Substitutions in an antibody Fv against a DUF5666 domain

The target was a DUF5666 domain-containing protein from Acidobacteriota.

Target sequence: MVPIVVDTAVPIVVNAIKPKPKPNGVVKFEGLVLNSNTAQITARAKGNDMTIQTFSLSPEASAKMQQIVDKGGYQYGDKVTIYYDPATMRAIKFKGKPSKPI

Starting Fv, numbered sequentially along each chain: VH: EVQLQQSGPELVKPGASVKISCKASGYTFTNYGMNWMKQSPEKSLEWIGEILPQIGSTTDNQKFKAKATLTVDKSSSTAYMQLKSLTSEDSAVYYCARNNFQYWGQGTSVTVSS VL: DIVLTQSPASLAVSLGQRATISCRASESLSGDRSSAIQWYQQKPGQPPKVLIYAASRLKSGVPARFSGSGSGTDFSLNIHPVEEDDIAMYFCQQMLNFKYTFGGGTKLEIK

Modelled complex:
């Protein structure tokens, strides 16, 4: 049982999943949403239950998140792909269709 | 529609405990975090903590860690907050709110008087 | 914890004029961290509702006479023109690290 402790970019458990680098230093993270709001996303890495990461949202990503929240928001376990700057843990953008409410 | 229905007002004596409920309907309870807030008579808001019902884990405001305990009952889709060792400083309206604060309960008034 | 200090605590404004509410953060929320700032309206007997997210972005369905601005430590909510329906309490909130804090609130009244 991994608690979701809100802390600045400190994962509870780090494991062997290697992010694939992209041009300009942006990295891709594929995972399942644990919690989200218009400022941050916390997600569990796909394929590795031990890796949980929290990403801050750029203003553009935050605007997209607000649109998602207006329609019910992400649910626990929804699939998400996060494109982030590893120096800051800032999500530049993200993708993933939220589950429909009920 | 999403609804959060809180338990009714509480009038209690100092030193007692109270347990406030927040029953969720209109959505899958375990898929969203639940927050608790205190609003004192001066109208200031304080976040108490968040519980993730799927796994029962909490993130707490340190100020309230000794005061409040957050739990859930998945089978009844109900979140609970227990406040213990009540004093007059605990007299307030308490709210539950689903994560992202788009849906709030109606509030529960707690009055602690001798 | 990030402390948010709102001012003024109370504000009386004539209909049609501008109301400005300040929120000062105890540490800098520069760059993407400003996305953590939200503004709420709370009418009597009701829970708060979101007006502005990410410091400056208007939530869908909120009238355009509301606006938010700021960065670093200083953030503002602006209401122009003020209408009778705007009589309420207003709060700023920060959402970093899922450890939410609120400003002390500002009561808006009509002169």
């Amino acid at each position: 049982m991994v608690p979701i402790v809100v802390d600045t970019a400190v994962p509870i458990v780090v494991n062997a999943i290697k992010p694939k680098p992209k041009p300009n230093g942006v990295v891709k993270f594929e995972g399942l949403v644990l919690n989200s709001n218009t400022a941050q996303i916390t997600a569990r890495a796909k394929g590795n239950d031990m890796t949980i990461q929290t990403f801050s949202l750029s203003p553009e990503a935050s605007a997209k998140m607000q649109q998602i929240v207006d329609k019910g928001g992400y649910q626990y376990g929804d699939k998400v792909t996060i494109y982030y700057d590893p120096a800051t843990m800032r999500a530049i953008k993200f993708k993933g269709k939220p589950s429909k409410p009920i | 529609e999403v609804q959060l229905q809180q338990s009714g007002p509480e009038l209690v004596k100092p030193g007692a405990s109270v347990k406030i409920s927040c029953k969720a309907s209109g959505y899958t309870f375990t898929n969203y975090g639940m927050n608790w807030m205190k609003q004192s008579p001066e109208k200031s808001l304080e976040w108490i903590g968040e519980i993730l019902p799927q796994i029962g884990s909490t993130t707490d405001n340190q100020k309230f860690k000794a005061k409040a305990t957050l739990t859930v009952d998945k089978s009844s889709s109900t979140a609970y907050m227990q406040l213990k060792s009540l004093t007059s400083e605990d007299s307030a309206v308490y709210y539950c709110a689903r994560n992202n604060f788009q849906y709030w309960g109606q509030g529960t008034s707690v009055t602690v008087s001798s | 914890d990030i402390v948010l200090t709102q001012s003024p605590a109370s504000l009386a404004v004539s209909l049609g004029q501008r109301a400005t509410i300040s929120c000062r953060a105890s540490e800098s929320l520069s760059g993407d961290r400003s996305s953590a700032i939200q503004w709420y309206q709370q009418k009597p007997g009701q829970p708060p509702k979101v007006l502005i997210y990410a410091a400056s972005r208007l939530k869908s369905g909120v009238p355009a006479r509301f606006s938010g601005s700021g960065s670093g430590t200083d953030f503002s909510l602006n209401i122009h023109p003020v209408e009778e329906d705007d009589i309420a309490m207003y709060f700023c909130q920060q959402m970093l690290n899922f450890k939410y804090t609120f400003g002390g609130g500002t009561k808006l009244e009509i002169k």

All structures and binding effects here were computed rather than measured, and may be mistaken.

The first design made light-chain S30T in CDR-L1, where the serine had no lasting contact with the target. The predicted loss was large. No reliable binding pose emerged, which the contacts did not explain, and the starting Fv remained the template.

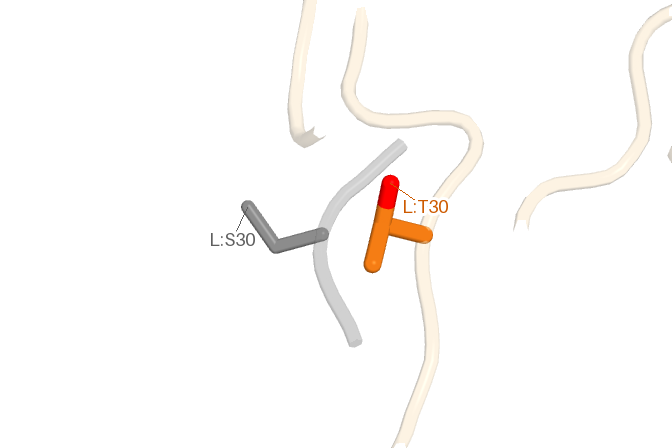
Light-chain S30T overlaid on the template pose, with the old side chain gray, the new one orange and no target residue (otherwise blue) near enough to draw. These views use one predicted model apiece and draw its polar contacts as dashes; the description keeps to bonds found in a majority of the models.

Next, heavy-chain L52N and S57D were combined with light-chain Y100R. Leu52 had grazed target Leu34 and Asn35, Ser57 had grazed target Val2, and Tyr100 had hydrogen-bonded to target Asn37. This design was a much poorer predicted binder. Its pose was uncertain, and no one substitution could be blamed.

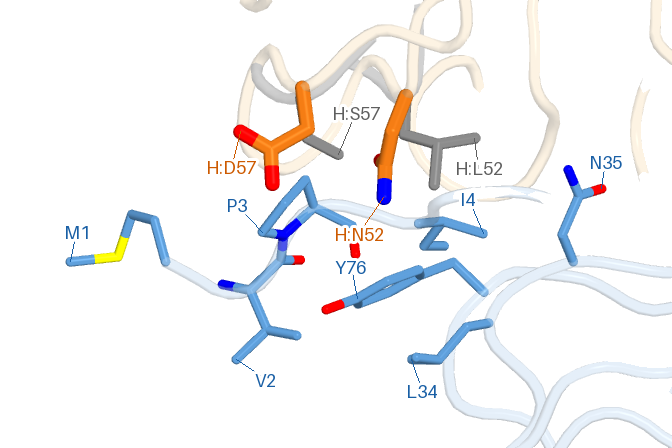
Heavy-chain L52N and S57D overlaid on the template pose, near target Val2, Ile4, Leu34, Asn35 and Tyr76.

Heavy-chain Y32V replaced a CDR-H1 tyrosine that hydrogen-bonded to the backbone of target Gly72 and lay against target Gln75. It was predicted to be harmful. The complex could not be modelled reliably, perhaps because valine has neither the reach nor the hydroxyl for those contacts.

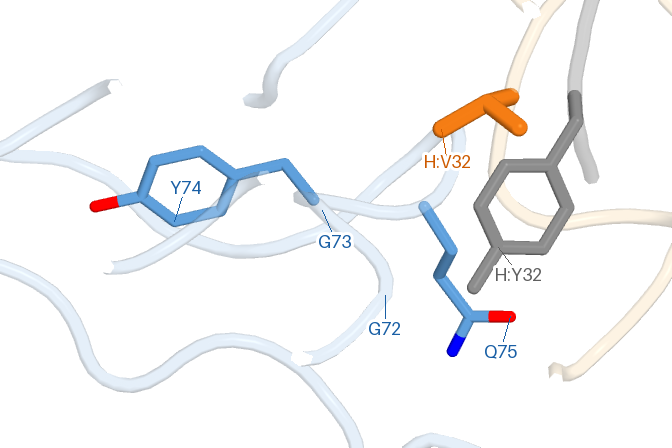
Heavy-chain Y32V beside target Gly72, Gly73, Tyr74 and Gln75.

Another design joined heavy-chain S57L and N100Y with light-chain S34P. Ser57 had only brushed target Val2, and Ser34 had no stable contact. Asn100, in CDR-H3, had hydrogen-bonded to the backbone of target Ser36 and touched target Asn37 and Val69. The result was a predicted gain, and all three substitutions entered the template. Leu57 rested on target Ile4, while Pro34 stayed clear of the target. Heavy-chain Tyr100 hydrogen-bonded to target Ser36 and the Tyr74 backbone, and packed against target Ser36, Asn37, Val69 and Gly73. Elsewhere, heavy-chain Ile55 met target Tyr76 and heavy-chain Asn99 bonded to the target Ser36 backbone, while heavy-chain Arg98 and light-chain Ser35 lost hydrogen bonds. The tyrosine's span from strand to loop plausibly helped, but its share could not be separated out.

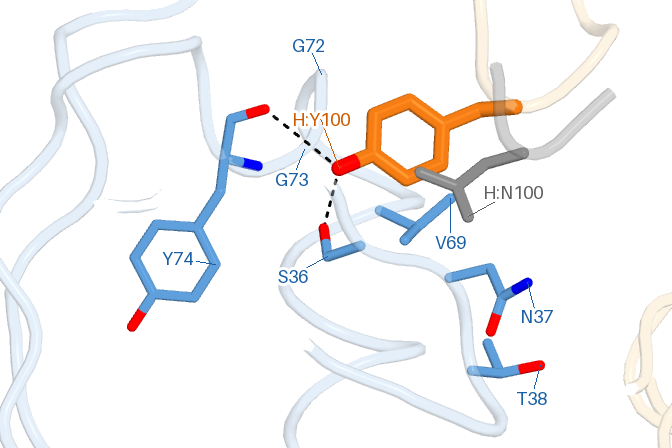
Heavy-chain N100Y among target Ser36, Asn37, Val69, Gly73 and Tyr74.

Heavy-chain Y100H then exchanged that tyrosine, with its bonds to target Ser36 and Tyr74, for a smaller polar ring. A large predicted loss followed. There was no dependable pose, possibly because histidine was too short to bridge the same gap.

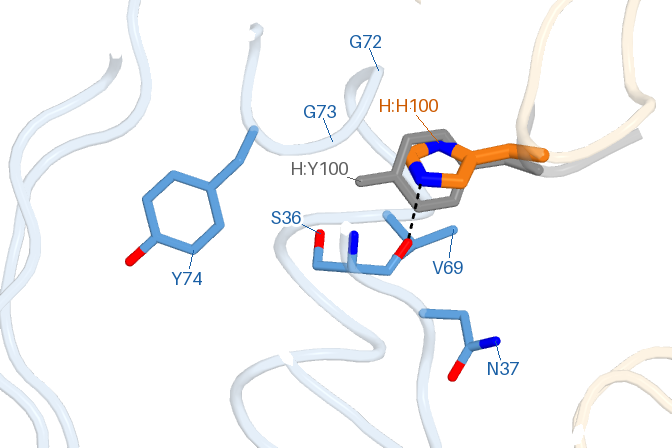
Heavy-chain Y100H near target Ser36, Val69 and Tyr74.

Heavy-chain Y100Q put a flexible amide in place of the same bridging tyrosine. This was predicted to be very harmful. Glutamine still bonded to target Ser36 and packed against target Asn37 and Val69, but the contacts with target Gly73 and Tyr74 disappeared. Holding the strand and helix without the loop was apparently not enough.

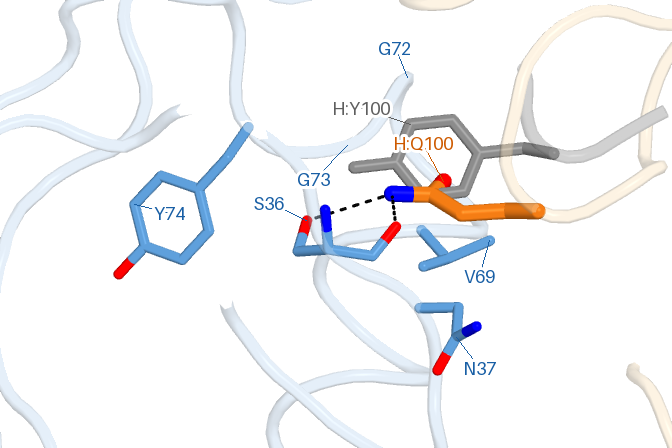
Heavy-chain Y100Q near target Ser36, Asn37, Val69 and Tyr74.

With heavy-chain Y100W, a larger ring replaced the tyrosine lying against target Val69 and Gly73. The design was a far poorer predicted binder. It had no trustworthy pose, and the bulky indole may have been unable to fit while placing its hydrogen-bond donor where the hydroxyl had been.

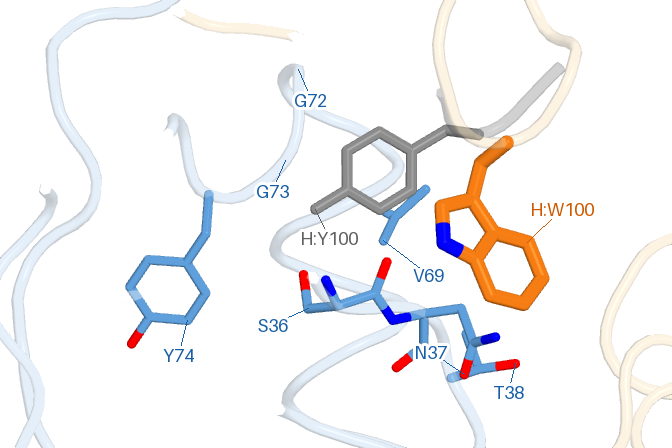
Heavy-chain Y100W overlaid on the template pose, near target Ser36, Val69, Gly73 and Tyr74.

Heavy-chain N31G removed a CDR-H1 side chain that hydrogen-bonded to and packed against target Gln75. Asn31 had also made a backbone-to-backbone hydrogen bond with target Tyr76. The substitution was predicted to be helpful and joined the template. Glycine kept only the backbone bond, which suggested that this was the valuable contact. Its flexibility and small size may have eased the approach of the two backbones.

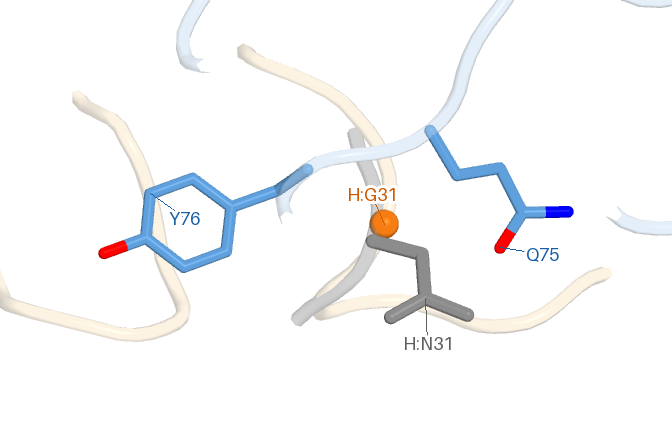
Heavy-chain N31G beside target Gln75 and Tyr76.

In CDR-L3, light-chain F98I replaced a ring lying across target Asn35, Ser36, Asn37 and Gln40. The outcome was a predicted loss. Isoleucine touched target Thr8 instead, and light-chain Met95 and Asn97 lost their hydrogen bonds to target Asn37 and Gln40, although some contacts formed elsewhere. A branched side chain probably covered this strand surface less well than a flat ring.

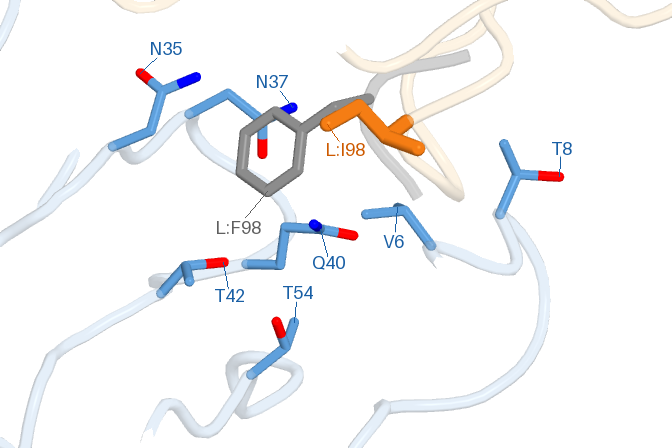
Light-chain F98I near target Thr8, Asn35, Asn37 and Gln40.

Heavy-chain Y100F deleted just the hydroxyl from the tyrosine that bonded to target Ser36 and Tyr74. This design was a much poorer predicted binder. No convincing pose was found even with the ring intact, so the site seemed to need a precisely placed hydroxyl as well as aromatic packing.

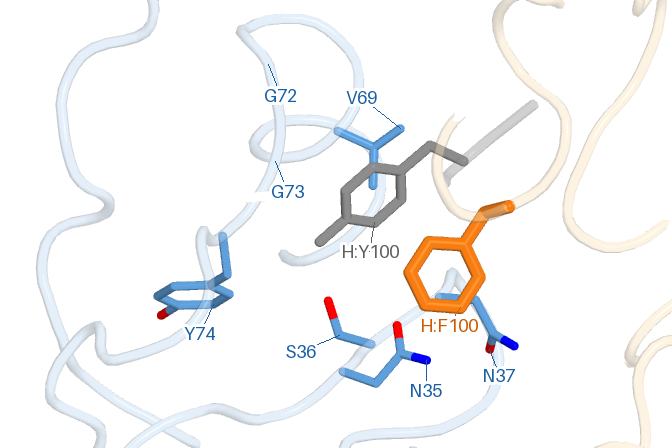
Heavy-chain Y100F overlaid on the template pose, near target Ser36, Val69 and Tyr74.

Heavy-chain R98S shortened a residue at the base of CDR-H3 that now only skimmed target Gly72. It was predicted to be highly harmful. Serine made no persistent contact, and the Fv took a different pose. So faint a contact hardly explained this, but arginine at this position often supports the shape of the CDR-H3 loop.

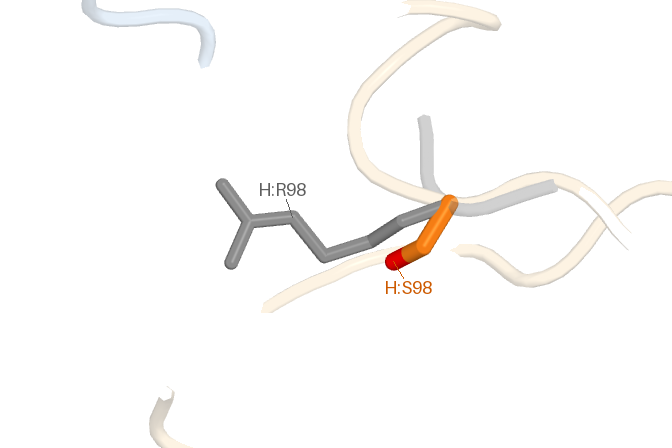
Heavy-chain R98S with the template overlaid on the new pose, and no target residue near enough to draw.

Light-chain N97I altered a CDR-L3 residue that hydrogen-bonded to target Gln40 through both its backbone and its side chain. The predicted loss was severe. Isoleucine made only glancing contact with that glutamine. It lacks an amide, and its branching may also have shifted the backbone out of bonding position.

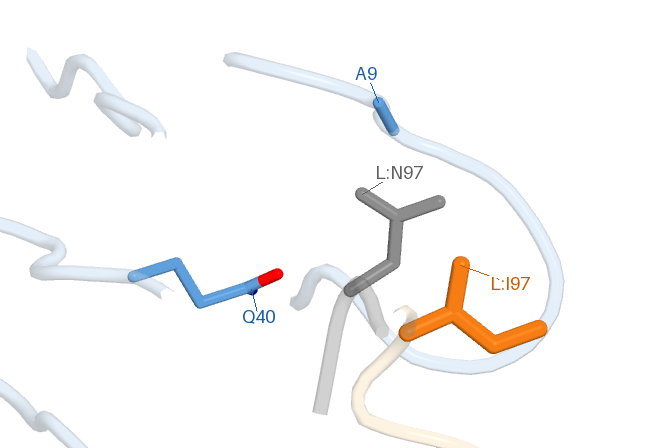
Light-chain N97I near target Ala9 and Gln40.

Two positions along, light-chain K99Q neutralized a lysine with no sustained target contact. This design was a better predicted binder and became the template. Glutamine made no lasting contact either, so direct interactions did not account for the gain. An effect on local charge or loop shape was possible.

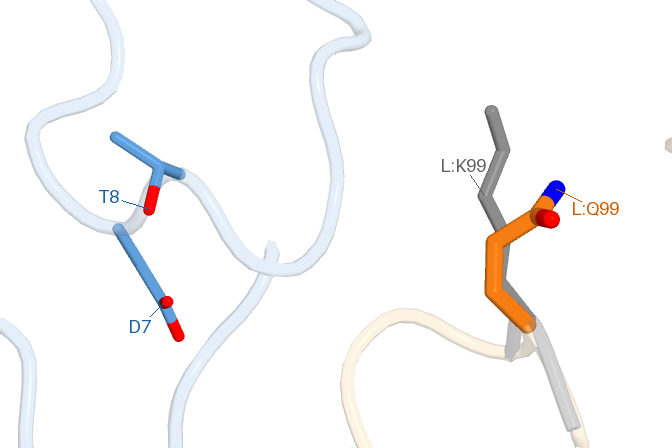
Light-chain K99Q near target Asp7 and Thr8.

Heavy-chain G31L added a bulky side chain to the glycine whose backbone bonded to target Tyr76. It brought a large predicted loss. The backbone bond survived, leucine packed against target Gln75, and heavy-chain Tyr32 gained a hydrogen bond to that glutamine. Extra contact thus did not ensure improvement, perhaps because leucine crowded a polar loop or restricted a backbone shape that glycine allowed.

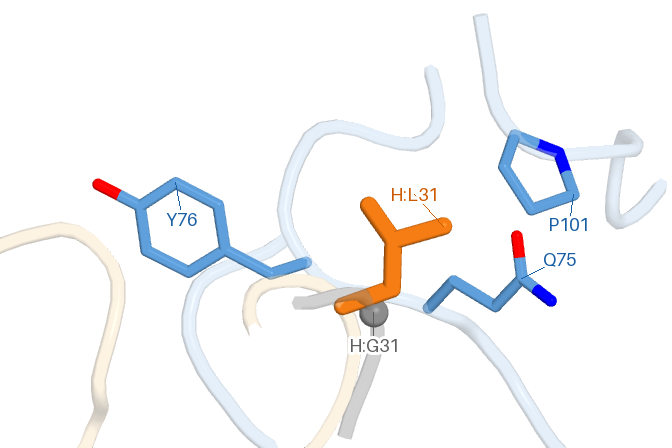
Heavy-chain G31L near target Gln75, Tyr76 and Pro101.

Light-chain F98L placed a different aliphatic side chain where phenylalanine covered target Asn35, Ser36, Asn37 and Gln40. It was predicted to be harmful. Leucine made a backbone hydrogen bond to target Gln40 but lost the packing, and the bond from light-chain Met95 to target Asn37 vanished. As with isoleucine, hydrophobicity seemed no replacement for a broad, flat face.

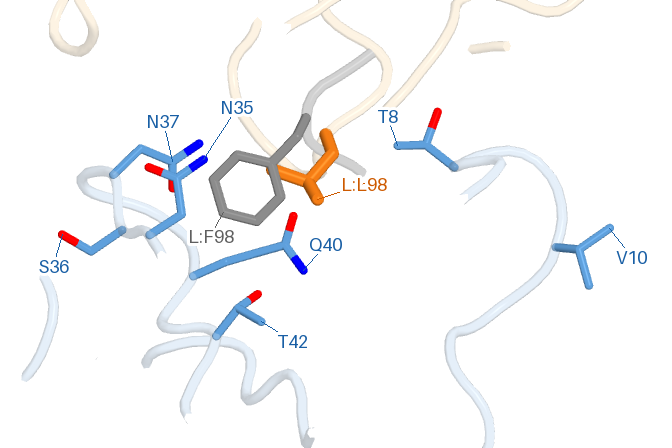
Light-chain F98L near target Asn35, Ser36, Asn37 and Gln40.

Heavy-chain G31S, L52Y and I55V were made together. In the template, Gly31 bonded to the backbone of target Tyr76, Leu52 packed against target Asn35, and Ile55 against target Tyr76. The combination was a poorer predicted binder. Ser31 kept the backbone bond and added a hydrogen bond to target Gln75, and Tyr52 bonded to target Asn35 and touched target Tyr76, which Val55 scarcely reached. The pose shifted, and heavy-chain Tyr32 and Asn99 lost their bonds to the backbones of target Gly72 and Ser36. Those losses may have outweighed the new contacts, though the responsible substitution was unclear.

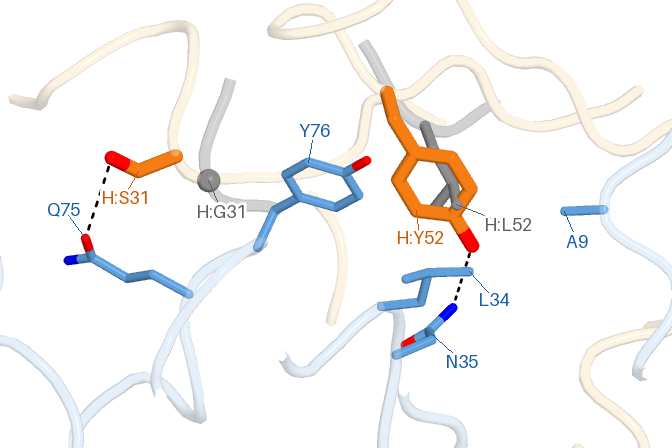
Heavy-chain G31S and L52Y near target Asn35, Gln75 and Tyr76.

Heavy-chain E50L replaced a CDR-H2 glutamate that hydrogen-bonded to target Asn35. The substitution was predicted to be very harmful. Leucine hardly met the asparagine, whose amide was probably left short of a polar partner.

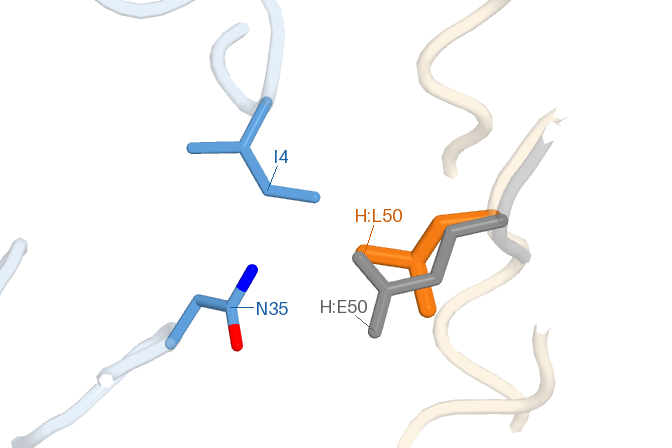
Heavy-chain E50L near target Ile4 and Asn35.

The best design overall was the template carrying heavy-chain N31G, S57L and N100Y and light-chain S34P and K99Q. It was a far better predicted binder than the starting Fv, with a confidently modelled interface.

Its sequence: VH: EVQLQQSGPELVKPGASVKISCKASGYTFTGYGMNWMKQSPEKSLEWIGEILPQIGLTTDNQKFKAKATLTVDKSSSTAYMQLKSLTSEDSAVYYCARNYFQYWGQGTSVTVSS VL: DIVLTQSPASLAVSLGQRATISCRASESLSGDRPSAIQWYQQKPGQPPKVLIYAASRLKSGVPARFSGSGSGTDFSLNIHPVEEDDIAMYFCQQMLNFQYTFGGGTKLEIK

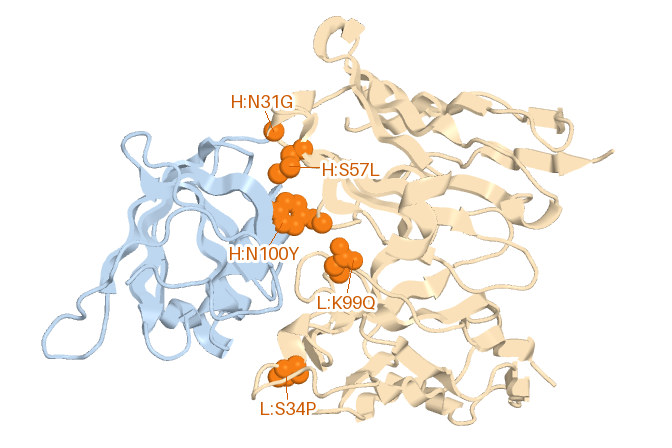
The whole final complex, with the target pale blue, the Fv pale orange and side chains that differ from the start as orange spheres.

The predictions favored a binder that gripped two parts of this target, the stretch from Asn35 to Gln40 and the loop from Gly72 to Tyr76. Heavy-chain position 100 linked them and called for tyrosine, since histidine, glutamine, tryptophan and phenylalanine all fared much worse. On the first stretch, the favored partners were a hydrogen-bonding glutamate at heavy-chain 50 for target Asn35, asparagine at light-chain 97 for target Gln40, and a flat aromatic ring at light-chain 98. On the loop, they were tyrosine at heavy-chain 32 and glycine at heavy-chain 31, both bonding to the target's backbone. Heavy-chain Asn99 and light-chain Met95 added hydrogen bonds, and light-chain Asp32 formed a salt bridge with target Arg90, but none of these was varied.

The predictions disfavored replacing polar or aromatic anchors with aliphatic side chains, and adding bulk at heavy-chain 31. They also argued against treating residues with little or no target contact as free to change: heavy-chain Arg98 and light-chain Ser30 were best left in place, even though glutamine was preferred to lysine at light-chain 99.